Binder replacements at a helix and strand surface of a predicted ABC-type ATPase

A loop aspartate, with its backbone open to hydrogen bonding beside a nonpolar patch, was the most distinctive residue of this site. The target was a predicted ABC-type ATPase from Thermomonosporaceae, and the binder was an 80-residue helical minibinder. All structures and binding outcomes here were computed, and none came from an assay.

Target sequence: MSVLTVVVGPPCSGKTTYVQAHAQDGDIVIDLDLIAQALGSPVTHGHADAITRTAQAARRAAITTAIRQHHRGARVWIVECDPSRQRRAEYHRAGARFVPMQASRAELHRRAADRPPHWHTLIDQQLARQSPQTHDRDARTTRTGRW

Starting binder: GKKLTEEEKEEIDENFLEAIMVVQKLARKEVSIEQAEGALKNLESQLKKLEDDEENKELKTAIKAIIFALKKYIEKEKKQ

That aspartate, D31, followed a target strand made of I28, V29 and I30. Nearby helices supplied L34, I35, L39 and an alanine-rich face that ran on to T65, R68, Q69 and R72. The binder laid its first helix across this surface, with its third helix alongside. Each candidate was built on, and compared with, the best design so far, called the parent sequence.

Q24K, in the binder's first helix, was predicted to bind far more weakly. The glutamine had hydrogen-bonded to the backbone of target V29 and D31 while resting against L34 and I35. With lysine, the complex could not be modelled reliably. A longer, charged side chain probably could not stand in for the amide in such a snug place.

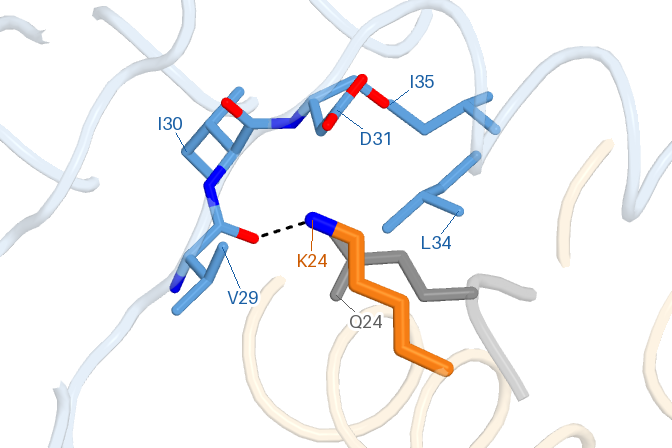
Q24K beside target V29, I30, D31, L34 and I35, with the old side chain gray, the new one orange and target residues blue. Here and below, any dashes link polar atoms that lie close in one sampled model; the discussion ignores those that don't recur across predictions.

E10F + D13E + L17D + I20L was predicted to be strongly deleterious. Binder E10 and D13 had formed salt bridges with the target's arginines, L17 had lain against T65 and Q69, and I20 against I35 and A62. No dependable binding mode remained. Putting a carboxylate in place of L17 was a plausible cause, but the replacements could not be separated.

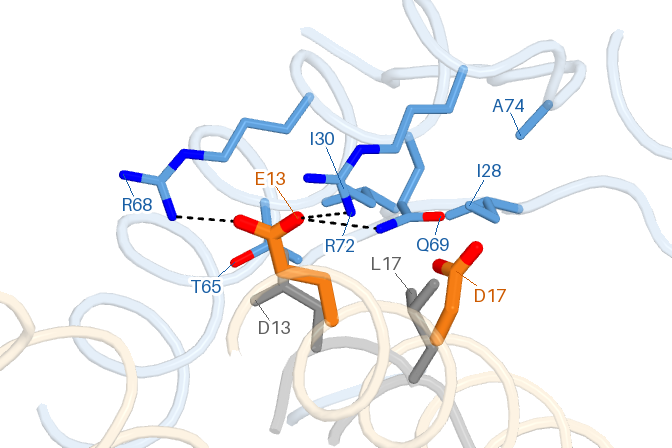
L17D and D13E near target I28, T65, R68, Q69 and R72.

For L26H, the prediction was much weaker binding. The leucine, in the first helix, had only grazed target A38, and histidine made no lasting contact. Along the same helix, the salt bridge with target R72 from D13 gave way to one from E14, and L17 left Q69. These modest shifts did not explain so large a loss.

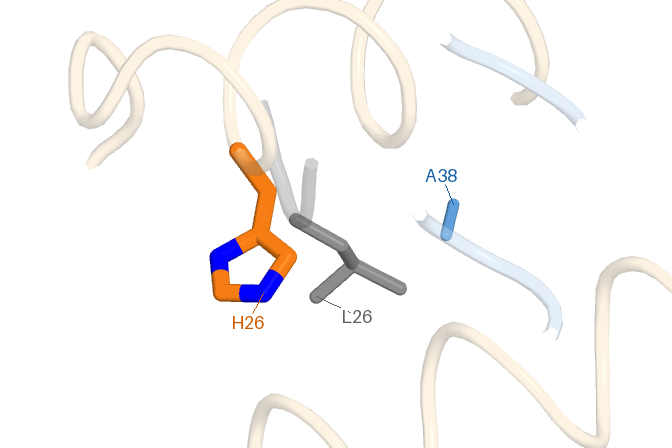
L26H next to target A38.

F16M was predicted to be very harmful. The binder's phenylalanine had covered target A61, A62 and T65, whereas methionine merely brushed A61. Small side chains leave a shallow surface on a helix, and a flat ring probably covered it better than a thin, flexible chain could.

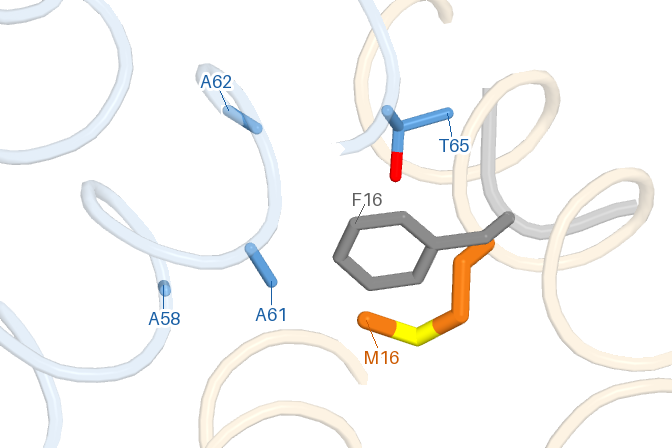
F16M opposite target A58, A61, A62 and T65.

F16W was predicted to bind far more weakly as well. Tryptophan lay against target A58 and A61, giving up A62 and T65. Aromatic character alone was evidently not enough, and the larger ring system seemed unable to settle where phenylalanine had.

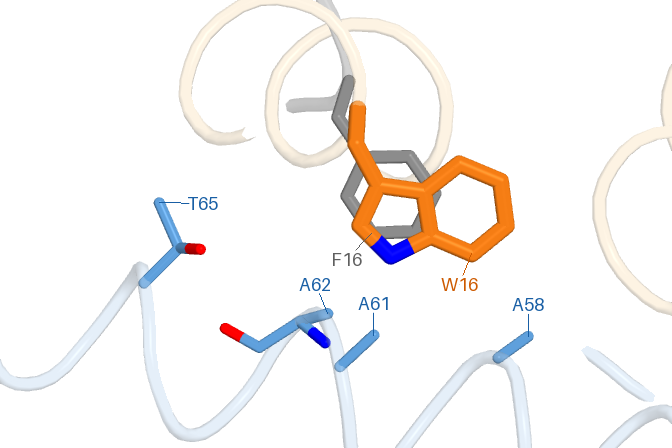
F16W with target A58, A61, A62 and T65.

L17K was predicted to be severely deleterious. The leucine's contacts with target T65 and Q69 gave way to a complex with no trustworthy arrangement. Although those neighbours are polar, the position probably needed nonpolar bulk, and covering a charge there would be costly.

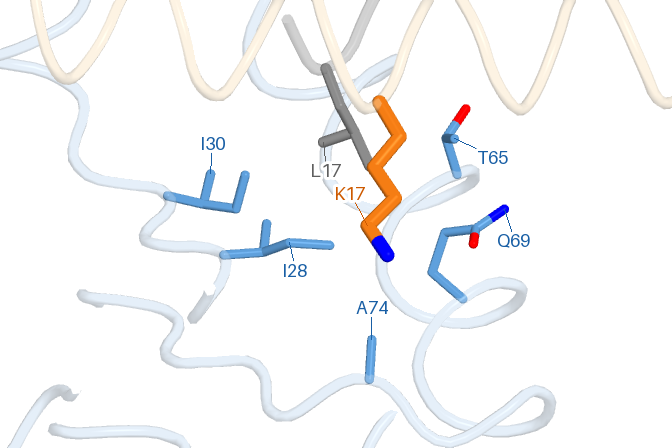
L17K among target I28, I30, T65 and Q69.

With Q24E, binding was predicted to be much weaker. Glutamate stayed against target L34 and I35, added contact with I30 and kept the hydrogen bond to the D31 backbone, but lost the one to V29. An amide can both donate and accept hydrogen bonds, while a carboxylate only accepts. That difference, with a negative charge brought close to D31, probably accounted for the loss.

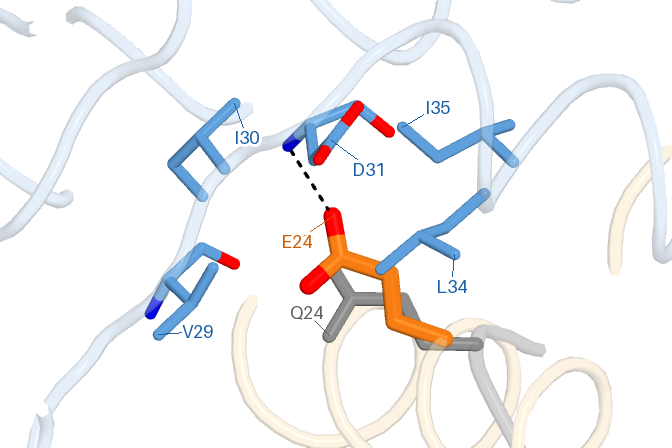
Q24E against target V29, I30, D31, L34 and I35.

I20F + V23F + L26D + E58L was predicted to be neutral. Binder F20 added target I30 to the earlier contacts with I35 and A62, and F23 spread over I35, A38 and L39, where valine had scarcely reached A38. In the third helix, L58 touched target A57 and A61 as well as R60, while binder D26 made no stable contact. Meanwhile, Q24 came away from L34 and I35, which may have offset the extra nonpolar coverage. The starting binder remained the parent sequence.

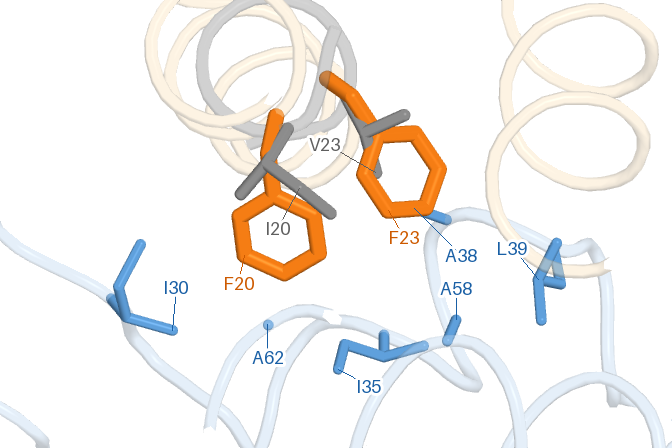
I20F and V23F near target I30, I35, A38, L39 and A62.

D13W was predicted to be highly harmful. The binder's aspartate had sat against target T65 and paired with R68 and R72, and the tryptophan version could not be placed with any certainty. The replacement removed a charge and added a bulky ring at once, so crowding may have mattered as much as the lost salt bridges.

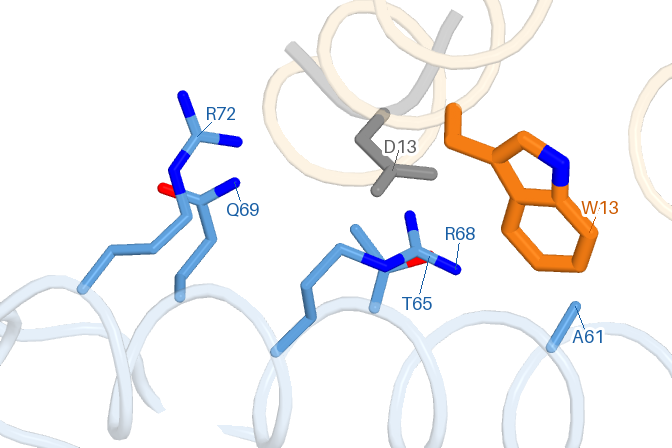
D13W facing target T65, R68, Q69 and R72.

E10Q, by the same comparison, was predicted to be harmless. The glutamate's salt bridge with target R72 disappeared, and glutamine only skimmed Q69 and R72. An ion pair at the edge of an interface competes with water and may contribute little. The replacement was not kept.

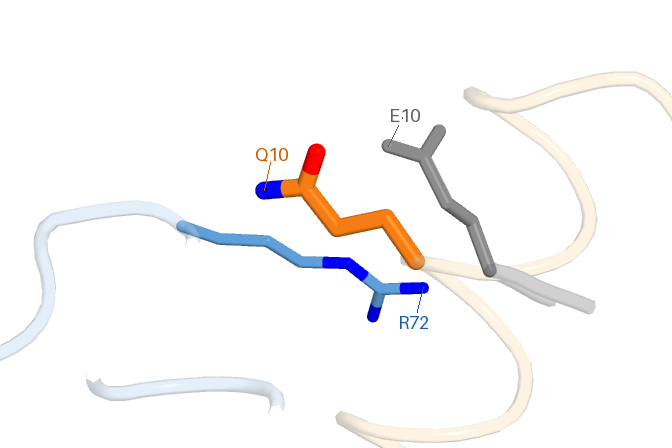
E10Q beside target R72.

Q24V was predicted to bind far more weakly. Valine's side chain could not make the glutamine's hydrogen bonds to the target backbone at V29 and D31, and no convincing complex emerged. Despite the nearby L34 and I35, a short nonpolar group appeared to be no substitute.

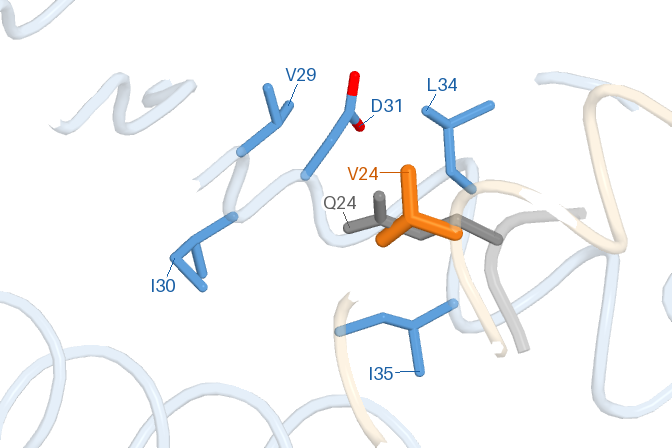
Q24V with target V29, I30, D31, L34 and I35.

K72R, in the binder's third helix, was predicted to bind more tightly. The lysine had made no persistent contact, while arginine lightly touched target Q37, A38 and G40. Its broad guanidinium group may have suited that helix end, though the contacts were too faint to explain the gain securely. Shifts along the first helix resembled those seen with L26H, so they were no guide either. This candidate became the parent sequence.

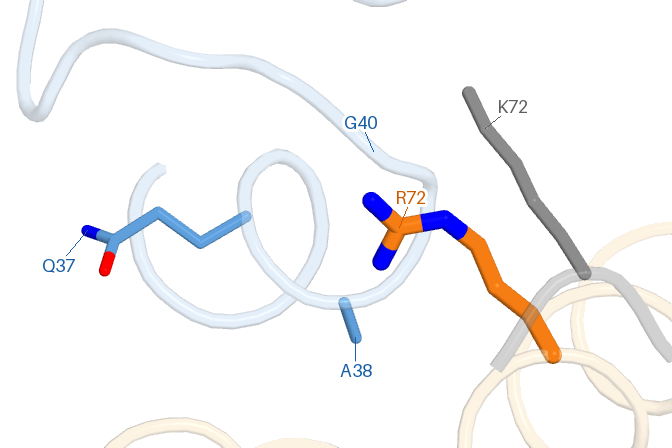
Binder K72R near target Q37, A38 and G40.

F16Y + L17V + V23A + A62K was predicted to be strongly deleterious. In the parent sequence, F16 covered target A58, A61 and A62, L17 reached I28, A62, T65 and A66, V23 met A38, and binder A62 met A58. The candidate had no reliable docked position. Shrinking some of these nonpolar contacts and adding polar groups to others could each have contributed.

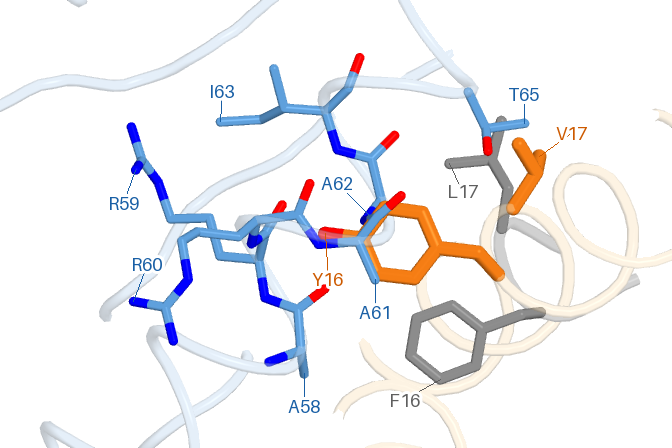
L17V and F16Y, overlaid on the earlier design's pose, with target A58, A61, A62 and T65.

M21Q was predicted to be beneficial. Like the methionine, glutamine lay along target I28 and V29, but it also hydrogen-bonded to the V29 backbone. An exposed strand edge offers unpaired backbone groups, and satisfying one probably drove the gain. Elsewhere, binder R28 formed a hydrogen bond with target Q20, while L17 and I20 lost touch with target A62. The replacement was carried forward.

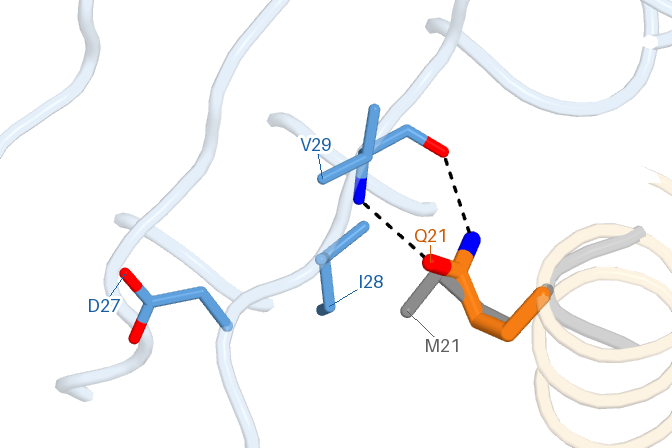
M21Q along target D27, I28 and V29.

R28S left predicted binding essentially unchanged. The binder's arginine had rested against target Q20 and hydrogen-bonded to it, and serine made no regular contact. That peripheral bond therefore seemed dispensable, which supported crediting the previous gain to Q21 itself. The parent sequence kept its arginine.

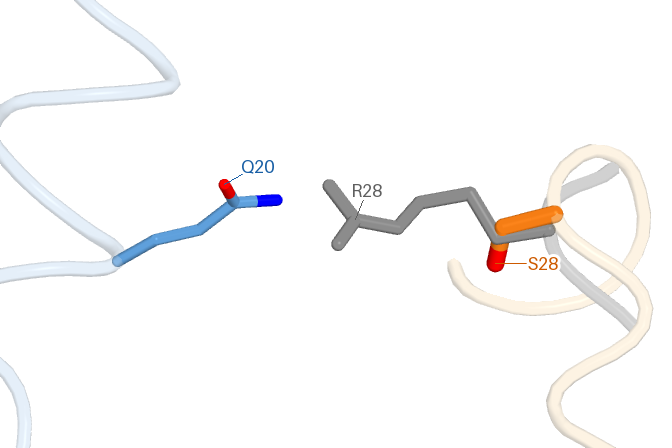
Binder R28S opposite target Q20.

D13E + E14Q + I20L + A65I was predicted to bind more tightly. Binder E13 preserved the contact with target T65 and the salt bridge with R68, and L20 stayed on I35. Q14 gave up a salt bridge with target R72 and a hydrogen bond to Q69. In the third helix, I65 fitted against target L39, T54, A57 and A58, where alanine had hardly reached L39 and T54. Filling that space was a likely source of the gain, but no candidate isolated it. The whole set entered the parent sequence. Its tolerance of E13 and L20 also suggested that E10F or L17D had caused their earlier shared loss.

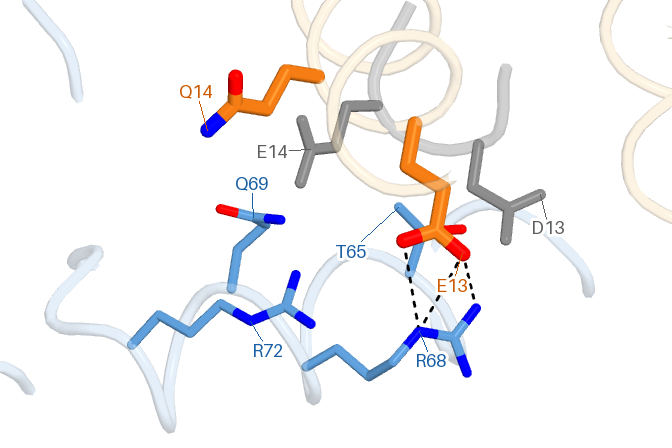
D13E and E14Q near target T65, R68, Q69 and R72.

R28L was predicted to be neutral. By now the binder's arginine only grazed target Q20 and L34, and leucine settled more closely against both. As with serine, the outcome suggested that this rim position mattered little, and the replacement was not adopted.

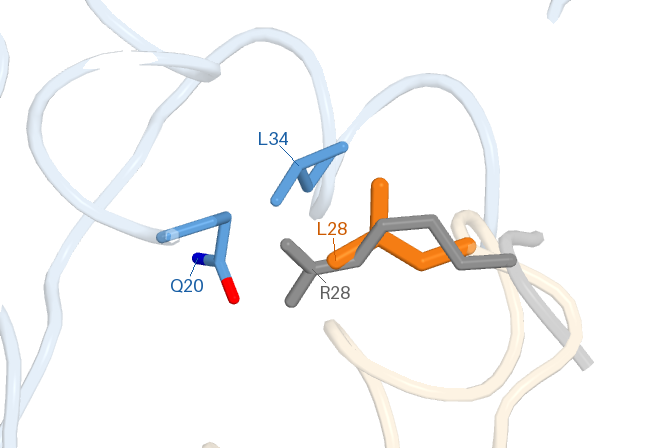
Binder R28L beside target Q20 and L34.

E6Y + E10D + E13I + Q24H was predicted to bind about as well as the parent sequence. Binder Y6 traded a salt bridge with target R72 for contact with R68, including a backbone hydrogen bond. D10 paired with both arginines and hydrogen-bonded to Q69, perhaps compensating for the salt bridge lost as I13 settled against T65, R68 and Q69. H24 retained the hydrogen bonds to the V29 and D31 backbone, plausibly because neutral histidine, like glutamine, can both donate and accept. None of these was kept.

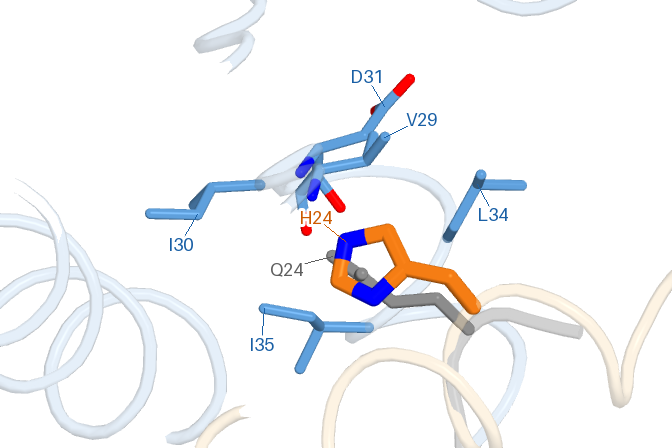
Q24H against target V29, I30, D31, L34 and I35.

The best design overall carried D13E + E14Q + I20L + M21Q + A65I + K72R. It was predicted to bind far more tightly than the starting binder, with a confidently modelled interface.

Final binder: GKKLTEEEKEEIEQNFLEALQVVQKLARKEVSIEQAEGALKNLESQLKKLEDDEENKELKTAIKIIIFALKRYIEKEKKQ

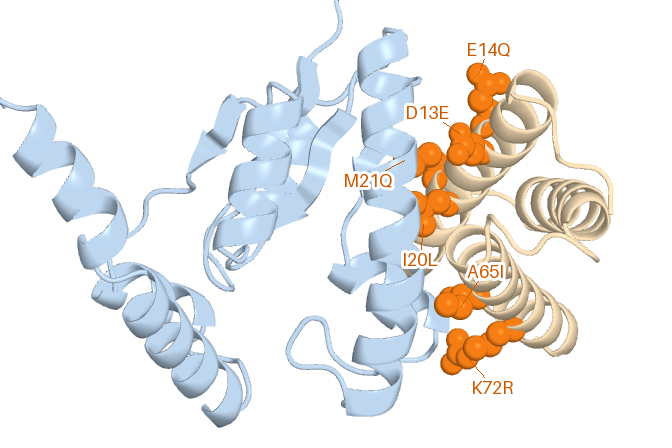
The whole final complex, with the target pale blue, the binder pale orange and side chains that differ from the start as orange spheres.

Taken together, the predictions favored uncharged hydrogen-bonding side chains facing the target backbone at V29 and D31. Glutamine served at binder positions 21 and 24, and histidine was tolerated at 24 alongside other replacements, whereas lysine, glutamate and valine were not. They also favored a closely fitted nonpolar centre, with phenylalanine at binder 16 over target A61 and A62, leucine at 17, and a sizeable hydrophobic residue at 20 against I35. In the third helix, arginine was preferred to lysine at binder 72, and isoleucine at 65 belonged to a favorable combination.

Near target R68 and R72, the predictions accommodated several arrangements of acidic residues, with no particular salt bridge appearing essential, and binder position 28 was similarly permissive. The replacements they argued against were methionine or tryptophan at 16, a charge at 17 or 24, tryptophan at 13 and, for reasons the contacts left unclear, histidine at 26.